Engineer: The target is a capsid cement protein from Actinomycetes: MTAIQSGERYSAPAGADLSAKRYHIVKLDSSGNVVLASAATDAILGVLDNTPKLGQTADVVLLNGVGTFKVKSANSGISKDAYITSDANGQAVATTTSGNRVIGRAVRTTTANEVVEYIKHNEKY

The starting design is a 70-residue minibinder: HSSSSSSSAERRRRQRRLQRRFRRLLKKNPSPRLRQLFEVFLMMIRYEGDLEEAYLEMFENILQSYEQRQ

This is the structural model for those sequences.
């Protein structure tokens, strides 16, 4: 396994066409393939860092490690320091809900539909 | 498909069983992809201790798929 200093990475085949989904939040399906997360309580694996078509290799930046990373925000803006989780479309939204999986904290305020920089945070909210 | 929400002790037993299943599969078929997934599993345990139900189900389903393919 090759570890990148800014975070751990994992590669597996895409279980769907993810070619328009770079920076979306992902999980593994029952075959071990990478698909979009669909809820804040999913077994979130990390964030997609390439544009694979179905069956091509998906590169995932895992939730563990240190550093700043990029994730696609949903239709609402995200305030600096907000805890970030996944919506139904694998996009980042702010959360204060107990039980949601937190992927990190926003490093700056962003508007809707932007790529958000976050610091990984390995805690459950 | 549904073991209901489980106690901490039950989740810990499932977690230990998963670890043994990973090791067994890797001995029989040392797949790089499976080895990398095992590293993710171990890393998650290090950070969280006992894995949540959602992660246990994810790993159990994936390993069952591997066992059926192997």
């Amino acid at each position: 396994m090759t570890a990148i200093q800014s975070g751990e990475r994992y590669s597996a085949p895409a279980g769907a066409d993810l070619s328009a989904k770079r920076y979306h939040i992902v999980k593994l399906d029952s075959s071990g393939n990478v698909v979009l997360a669909s809820a804040a309580t999913d077994a979130i694996l990390g964030v997609l860092d390439n544009t694979p078509k179905l069956g091509q290799t998906a590169d995932v930046v895992l939730l563990n490690g240190v550093g700043t990373f990029k994730v696609k925000s949903a239709n609402s803006g995200i305030s600096k320091d907000a805890y970030i989780t996944s919506d139904a479309n694998g996009q980042a939204v702010a959360t204060t809900t107990s039980g949601n999986r937190v992927i990190g904290r926003a490093v700056r305020t962003t508007t809707a539909n932007e790529v958000v920089e976050y610091i990984k945070h390995n805690e459950k909210y | 498909h549904s073991s209901s929400s489980s106690s901490s002790a039950e989740r810990r037993r499932r977690q230990r069983r998963l670890q043994r299943r990973f090791r067994r599969l890797l001995k029989k078929n040392p797949s790089p992809r499976l080895r990398q997934l095992f590293e993710v599993f171990l890393m998650m345990i290090r950070y969280e201790g006992d894995l949540e139900e959602a992660y246990l189900e994810m790993f159990e389903n994936i390993l069952q798929s591997y066992e059926q393919r192997q």

Where does it sit?

Analyst: Its second and third helices lie across target strands and loops. Binder Gln36 and Val40 rest on target Tyr10, while binder Tyr55, Met58 and Ile62 cover a hydrophobic patch around target Leu28, Ala43 and Ile44. Binder Glu48 and Glu52 pair with target Arg101, and Glu52 also reaches target Lys124. All structures and outcomes here are computed predictions about the interface, not measurements.

Engineer: Do lysine in place of Glu39, isoleucine in place of Tyr47 and glutamate in place of Ser65 hurt or help the binder?

Analyst: Together they hurt predicted binding. Tyr47 lies against target Asn64 and Asn122, whereas isoleucine reaches only Asn64. Binder Glu52 also loses its salt bridge to target Arg101, although binder Met44 gains contact with target Leu45. Positions 39 and 65 hardly engage the target, but no single mutation can be blamed.

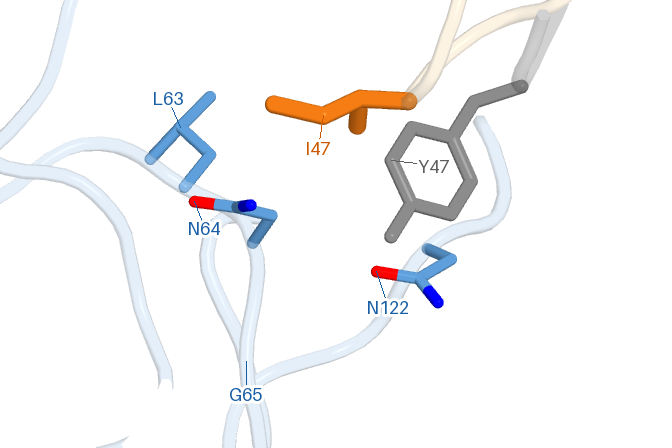
Isoleucine (orange) in place of binder Tyr47 (gray), with target Leu63, Asn64, Gly65 and Asn122 in blue. Only one of the repeated predictions is pictured each time, with dashes for its possible hydrogen bonds; the text follows the consensus of the predictions, so the two can differ.

Engineer: A colleague thinks arginine in place of Glu52 weakens binding relative to the reference, our best design so far. Is that true?

Analyst: Yes, according to the prediction. Glutamate forms salt bridges with target Arg101 and Lys124, while arginine finds no stable contact, probably because like charges repel. A new contact between binder Leu51 and target Arg101 does not compensate.

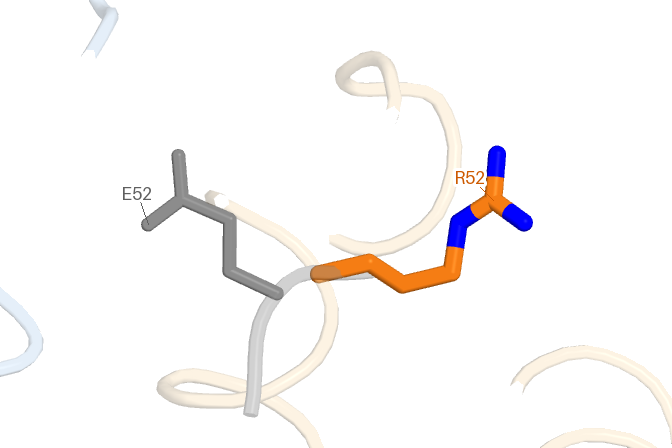
Arginine in place of binder Glu52, with the old binder laid onto the new pose and no target residue near enough to draw.

Engineer: With histidine in place of Leu37 and aspartate in place of Glu52, does the binder hold on more tightly?

Analyst: Seemingly not; its modelled grip loosens greatly. Leu37 only grazes target Tyr10 and Leu28, and histidine adds a hydrogen bond to Tyr10. Aspartate keeps the bridge to target Arg101 but loses Lys124, and binder Arg33 loses its hydrogen bond to target Asn33. A polar ring may suit those hydrophobic neighbours poorly, though the mutations are not separated here.

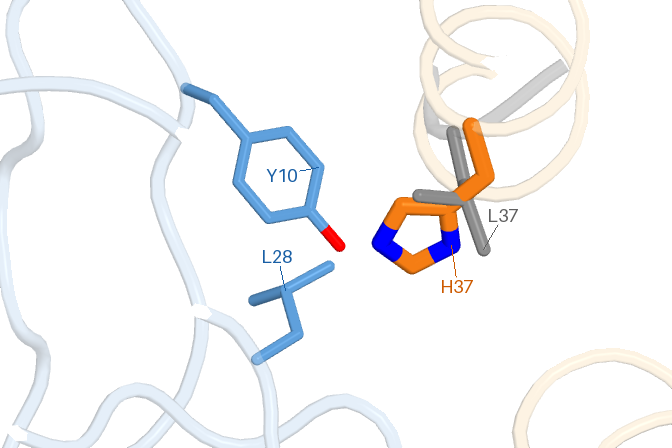
Histidine in place of binder Leu37, beside target Tyr10 and Leu28.

Engineer: How should a variant with aspartate in place of Tyr47 and serine in place of Asn61 rank?

Analyst: Above the reference in predicted binding, so both mutations carry forward. Aspartate trades the ring's packing for a hydrogen bond to target Asn64, and serine settles against target Ser30, which asparagine only brushes. Short polar side chains plausibly suit these polar loops, and either could supply the gain. It comes despite binder Arg33 losing its bond to target Asn33.

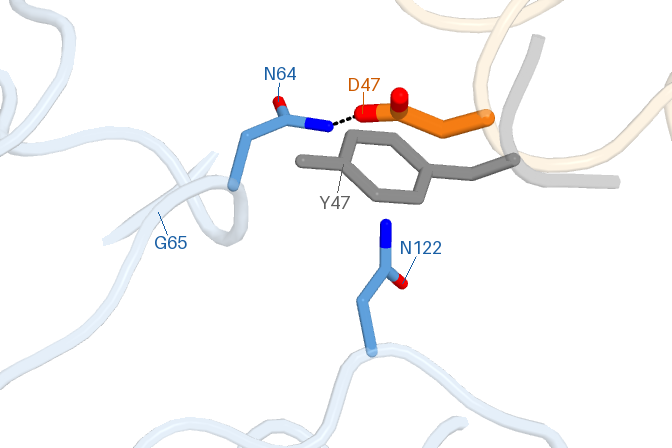
Aspartate in place of binder Tyr47, with target Asn64, Gly65 and Asn122.

Engineer: Is asparagine in place of Leu37 a gain or a loss?

Analyst: A large predicted loss. In this reference, leucine rests against target Tyr10; with asparagine, the binder cannot be placed reliably. There are no new contacts to interpret, but this position may need hydrophobic character to seat the helix.

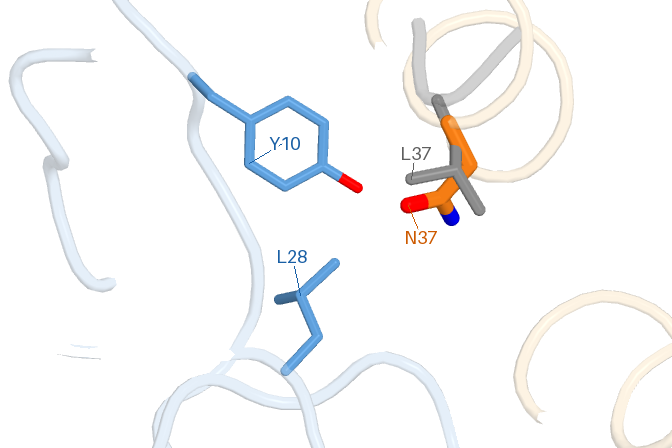
Asparagine in place of binder Leu37, laid onto the earlier design's pose beside target Tyr10 and Leu28.

Engineer: Does tyrosine in place of Glu48 hurt or help?

Analyst: It helps predicted binding and joins the reference. Glutamate bridges to target Arg101 and hydrogen-bonds to target Asn122. Tyrosine instead lies against target Leu63, Asn64 and Asn122, bonding to the backbone of the first two, while binder Asp47 adds packing against Asn64. The ring's broad contact apparently outweighs the lost salt bridge.

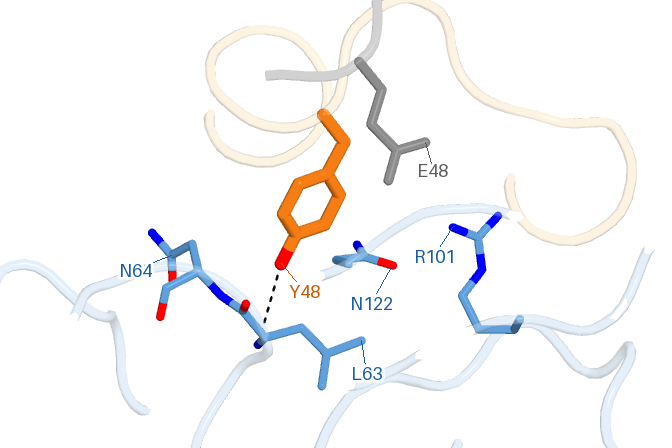
Tyrosine in place of binder Glu48, with target Leu63, Asn64, Arg101 and Asn122.

Engineer: My colleague expects poorer binding with glutamine in place of Arg46, histidine in place of Tyr48 and glutamine in place of Ser61. Do you agree?

Analyst: Yes, computed binding is weaker. Of tyrosine's contacts, histidine retains only target Asn122. Position 46 loses its faint touch on target Glu8 and Asn64, and binder Asp47 stops packing against Asn64, while position 61 still meets target Ser30. The smaller, more polar ring is a plausible cause, though it is not tested alone.

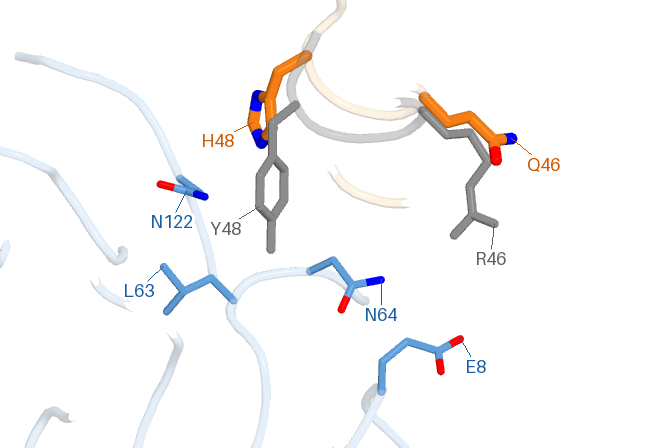
Histidine in place of binder Tyr48 and glutamine in place of Arg46, with target Glu8, Leu63, Asn64 and Asn122.

Engineer: Does asparagine in place of Ile62 tighten the hold?

Analyst: No, the predicted hold is far looser. Isoleucine fits against target Leu28, Ser30 and Gly32. Asparagine exchanges that packing for hydrogen bonds to the backbone of target Asp29 and Gly32. Further backbone bonds appear elsewhere, while binder Asp47 and Tyr48 lose some contacts. Polar groups must shed water to make such bonds, which may be why they fail to replace hydrophobic packing.

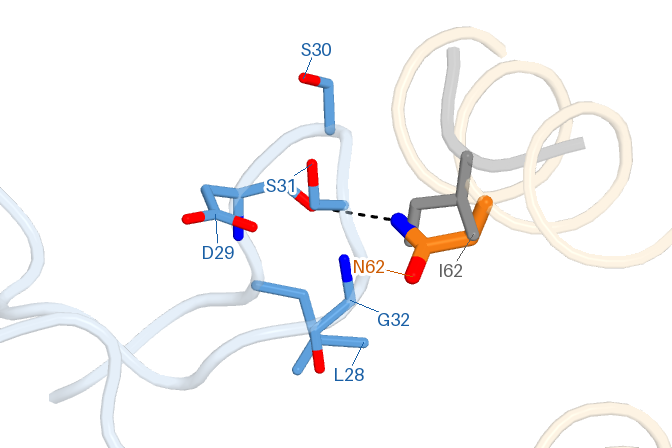
Asparagine in place of binder Ile62, with target Leu28 through Gly32.

Engineer: Where does a variant with aspartate in place of Glu52 and glutamate in place of Tyr55 rank?

Analyst: Below the reference, as modelled. Aspartate preserves the contacts at 52. Glutamate at 55 still touches target Ala43 and gains salt bridges to target Arg101 and Lys124, but gives up tyrosine's packing and backbone hydrogen bond with target Ile44. That suggests the tyrosine is worth more than extra charge pairing.

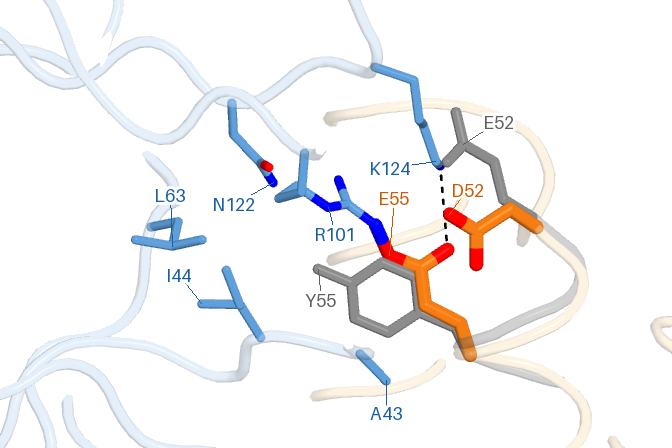
Glutamate in place of binder Tyr55 and aspartate in place of Glu52, with target Ala43, Ile44, Arg101 and Lys124.

Engineer: Are leucine in place of Met43 and methionine in place of Glu52 a gain or a loss?

Analyst: A loss in expected binding. Leucine keeps contact with target Asn64 and adds Gly7. Methionine at 52 lies against target Arg101 and Lys124 but cannot form a salt bridge. Binder Tyr48 and Tyr55 gain hydrogen bonds to Arg101, while Tyr48 loses its bond to target Leu63. The missing charge may matter, but the two effects are entangled.

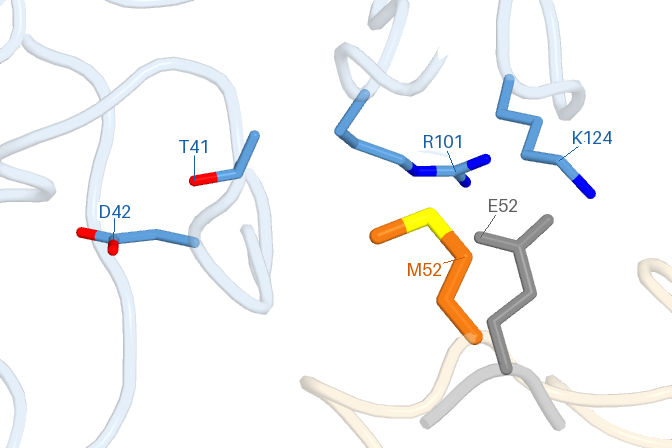
Methionine in place of binder Glu52, with target Thr41, Asp42, Arg101 and Lys124.

Engineer: Take phenylalanine in place of Met43, tryptophan in place of Glu52 and asparagine in place of Ser61. Does that hurt or help?

Analyst: It hurts predicted binding badly. Phenylalanine adds contacts with target Glu8 and Leu62, but tryptophan merely leans on target Arg101, losing the salt bridge and the contact with Lys124. Asparagine scarcely reaches target Ser30. Added bulk seems a poor exchange for the acid, though any of these mutations could contribute.

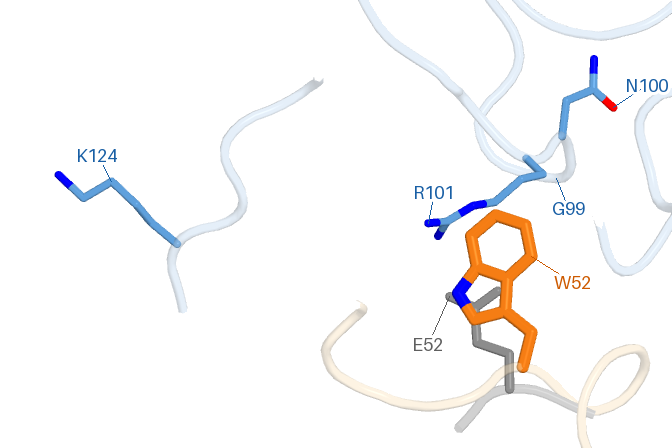
Tryptophan in place of binder Glu52, with target Gly99, Asn100, Arg101 and Lys124.

Engineer: Is it true, as my colleague suspects, that tryptophan in place of Leu37 weakens binding?

Analyst: Yes, severely in the prediction. Leucine only skims target Tyr10 and Leu28 here, yet tryptophan leaves the binder with no dependable placement. Hydrophobicity alone seems insufficient, and the large ring may simply not fit.

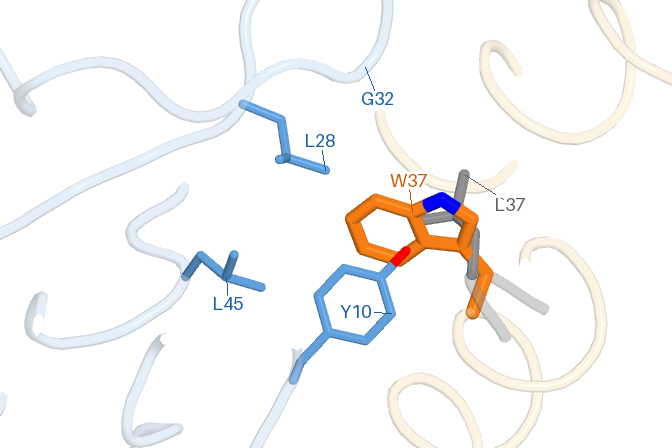
Tryptophan in place of binder Leu37, with target Tyr10, Leu28, Gly32 and Leu45.

Engineer: With asparagine in place of Leu37 and aspartate in place of Glu53, does the variant grip more tightly?

Analyst: No, its computed grip is much weaker. The binder shifts, leaving position 37 just brushing target Leu62 instead of Tyr10 and Leu28. Binder Tyr48 loses target Asn122, while binder Met44 gains target Leu45. Neither acid at 53 has a lasting contact, and asparagine at 37 already fares badly alone, so it is the likelier cause.

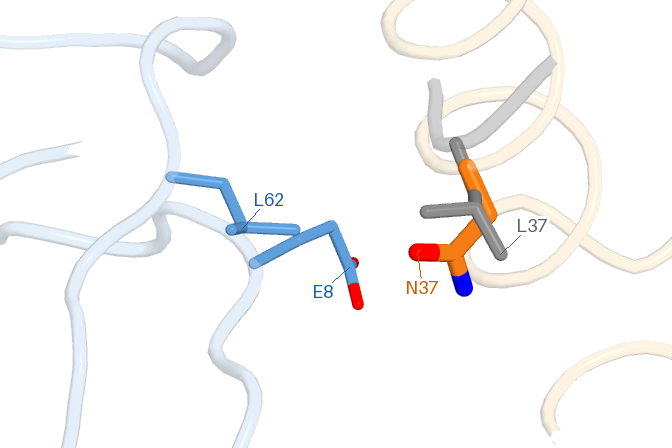
Asparagine in place of binder Leu37, with the old binder laid onto the new pose near target Glu8 and Leu62.

Engineer: How does a variant rank with arginine in place of Gln19, leucine in place of Val40 and aspartate in place of Glu52?

Analyst: Above the reference in predicted binding, and all three carry forward. Valine touches only target Tyr10, whereas the longer leucine also reaches target Leu45 and Leu62. Aspartate keeps the bridge to target Arg101 and adds one to Lys124, and binder Gln36 gains a bond to the backbone of target Ser11. Position 19 stays out of the interface. Fuller hydrophobic packing and better charge pairing could both contribute.

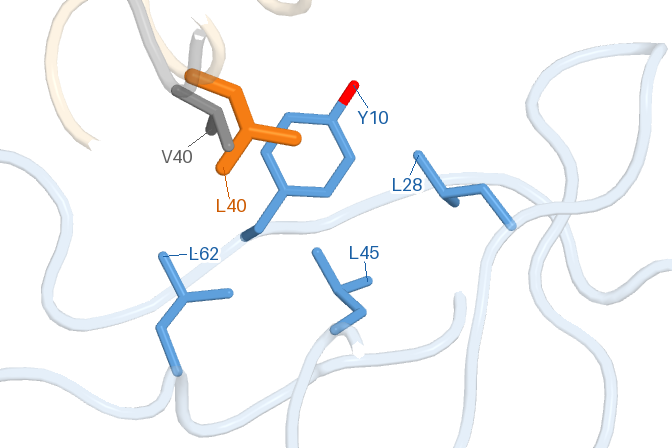
Leucine in place of binder Val40, with target Tyr10, Leu28, Leu45 and Leu62.

Engineer: Is phenylalanine in place of Tyr48 a gain or a loss?

Analyst: Seemingly neither; the prediction is a wash, so tyrosine stays. Removing the hydroxyl loses the backbone hydrogen bonds to target Leu63 and Asn64, but the ring still covers both and target Asn122. Packing therefore appears to provide most of this position's benefit.

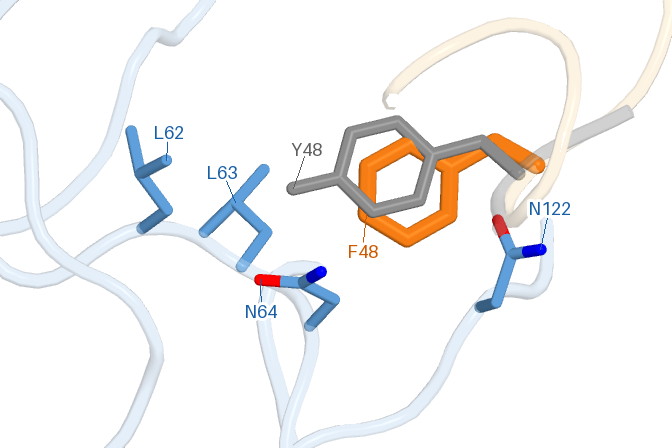
Phenylalanine in place of binder Tyr48, with target Leu62, Leu63, Asn64 and Asn122.

Engineer: Do leucine in place of Arg33 and tyrosine in place of Asp52 hurt or help?

Analyst: They hurt modelled binding greatly. Arg33 rests on target Pro13 and hydrogen-bonds to target Asn33 and the backbone of Ser31 and Gly32; leucine keeps none of this. Tyrosine touches target Arg101 but forfeits both salt bridges, and binder Tyr48 loses its bond to target Asn64. This variant cannot show how the damage divides.

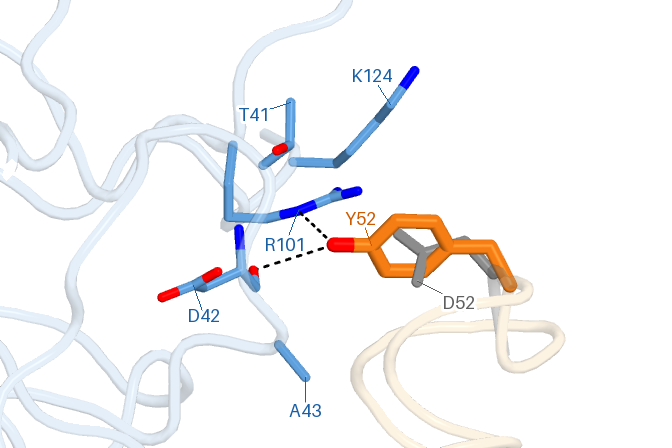
Tyrosine in place of binder Asp52, with target Asp42, Ala43, Arg101 and Lys124.

Engineer: My colleague thinks lysine in place of Arg33 gives poorer binding. Does it?

Analyst: No, predicted binding is comparable, and the reference stands. Lysine loses arginine's hydrogen bonds and only grazes target Pro13 and Gly32, so the contacts do not explain the tie. Those bonds may add little, which would point toward position 52 in the previous variant.

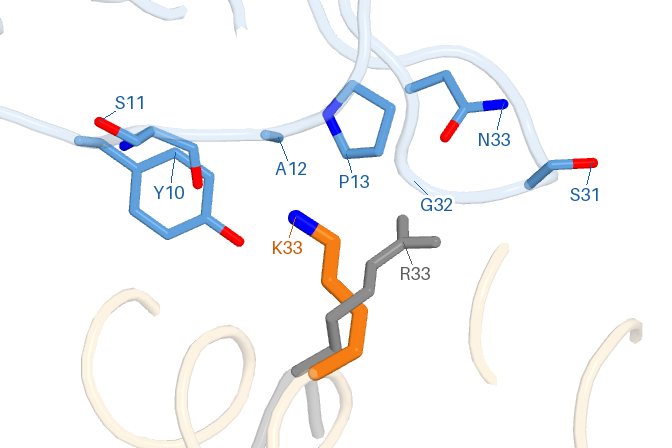
Lysine in place of binder Arg33, with target Pro13, Ser31, Gly32 and Asn33.

Engineer: Which design comes out best overall?

Analyst: The one carrying Arg19, Leu40, Asp47, Tyr48, Asp52 and Ser61: HSSSSSSSAERRRRQRRLRRRFRRLLKKNPSPRLRQLFELFLMMIRDYGDLDEAYLEMFESILQSYEQRQ

It is predicted to bind far better than the starting design, with a confidently modelled interface.

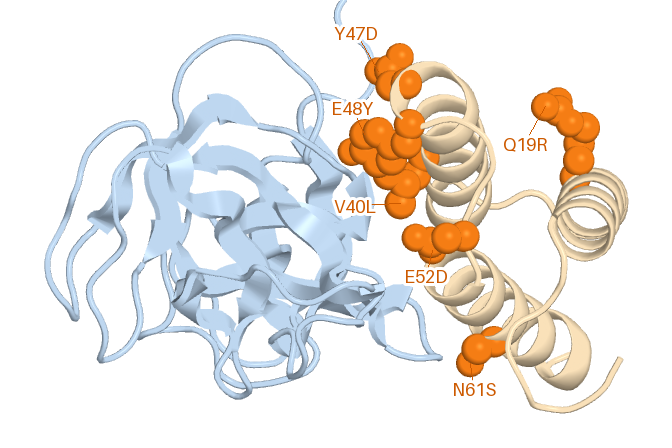
The final complex, with the target pale blue, the binder pale orange and side chains that differ from the start as orange spheres.

Engineer: What does this target want from a binder?

Analyst: The predictions favor well-fitted hydrophobic packing: binder Leu40 against target Tyr10, Leu45 and Leu62, and binder Tyr55, Met58 and Ile62 across target Ile44, Ala43 and Leu28. At binder position 48 they favor tyrosine or phenylalanine against target Leu63, Asn64 and Asn122. At 52 they favor an acid facing target Arg101 and Lys124. Short polar residues at 47 and 61 suit target Asn64 and Ser30, though their gain is seen only as a pair, and position 33 accepts arginine or lysine.

They argue against removing or reversing the charge at 52, and against trading the packing at 55 or 62 for salt bridges or hydrogen bonds. They also favor keeping binder Leu37: despite its light contact, every variant with a polar or bulkier residue there fares far worse.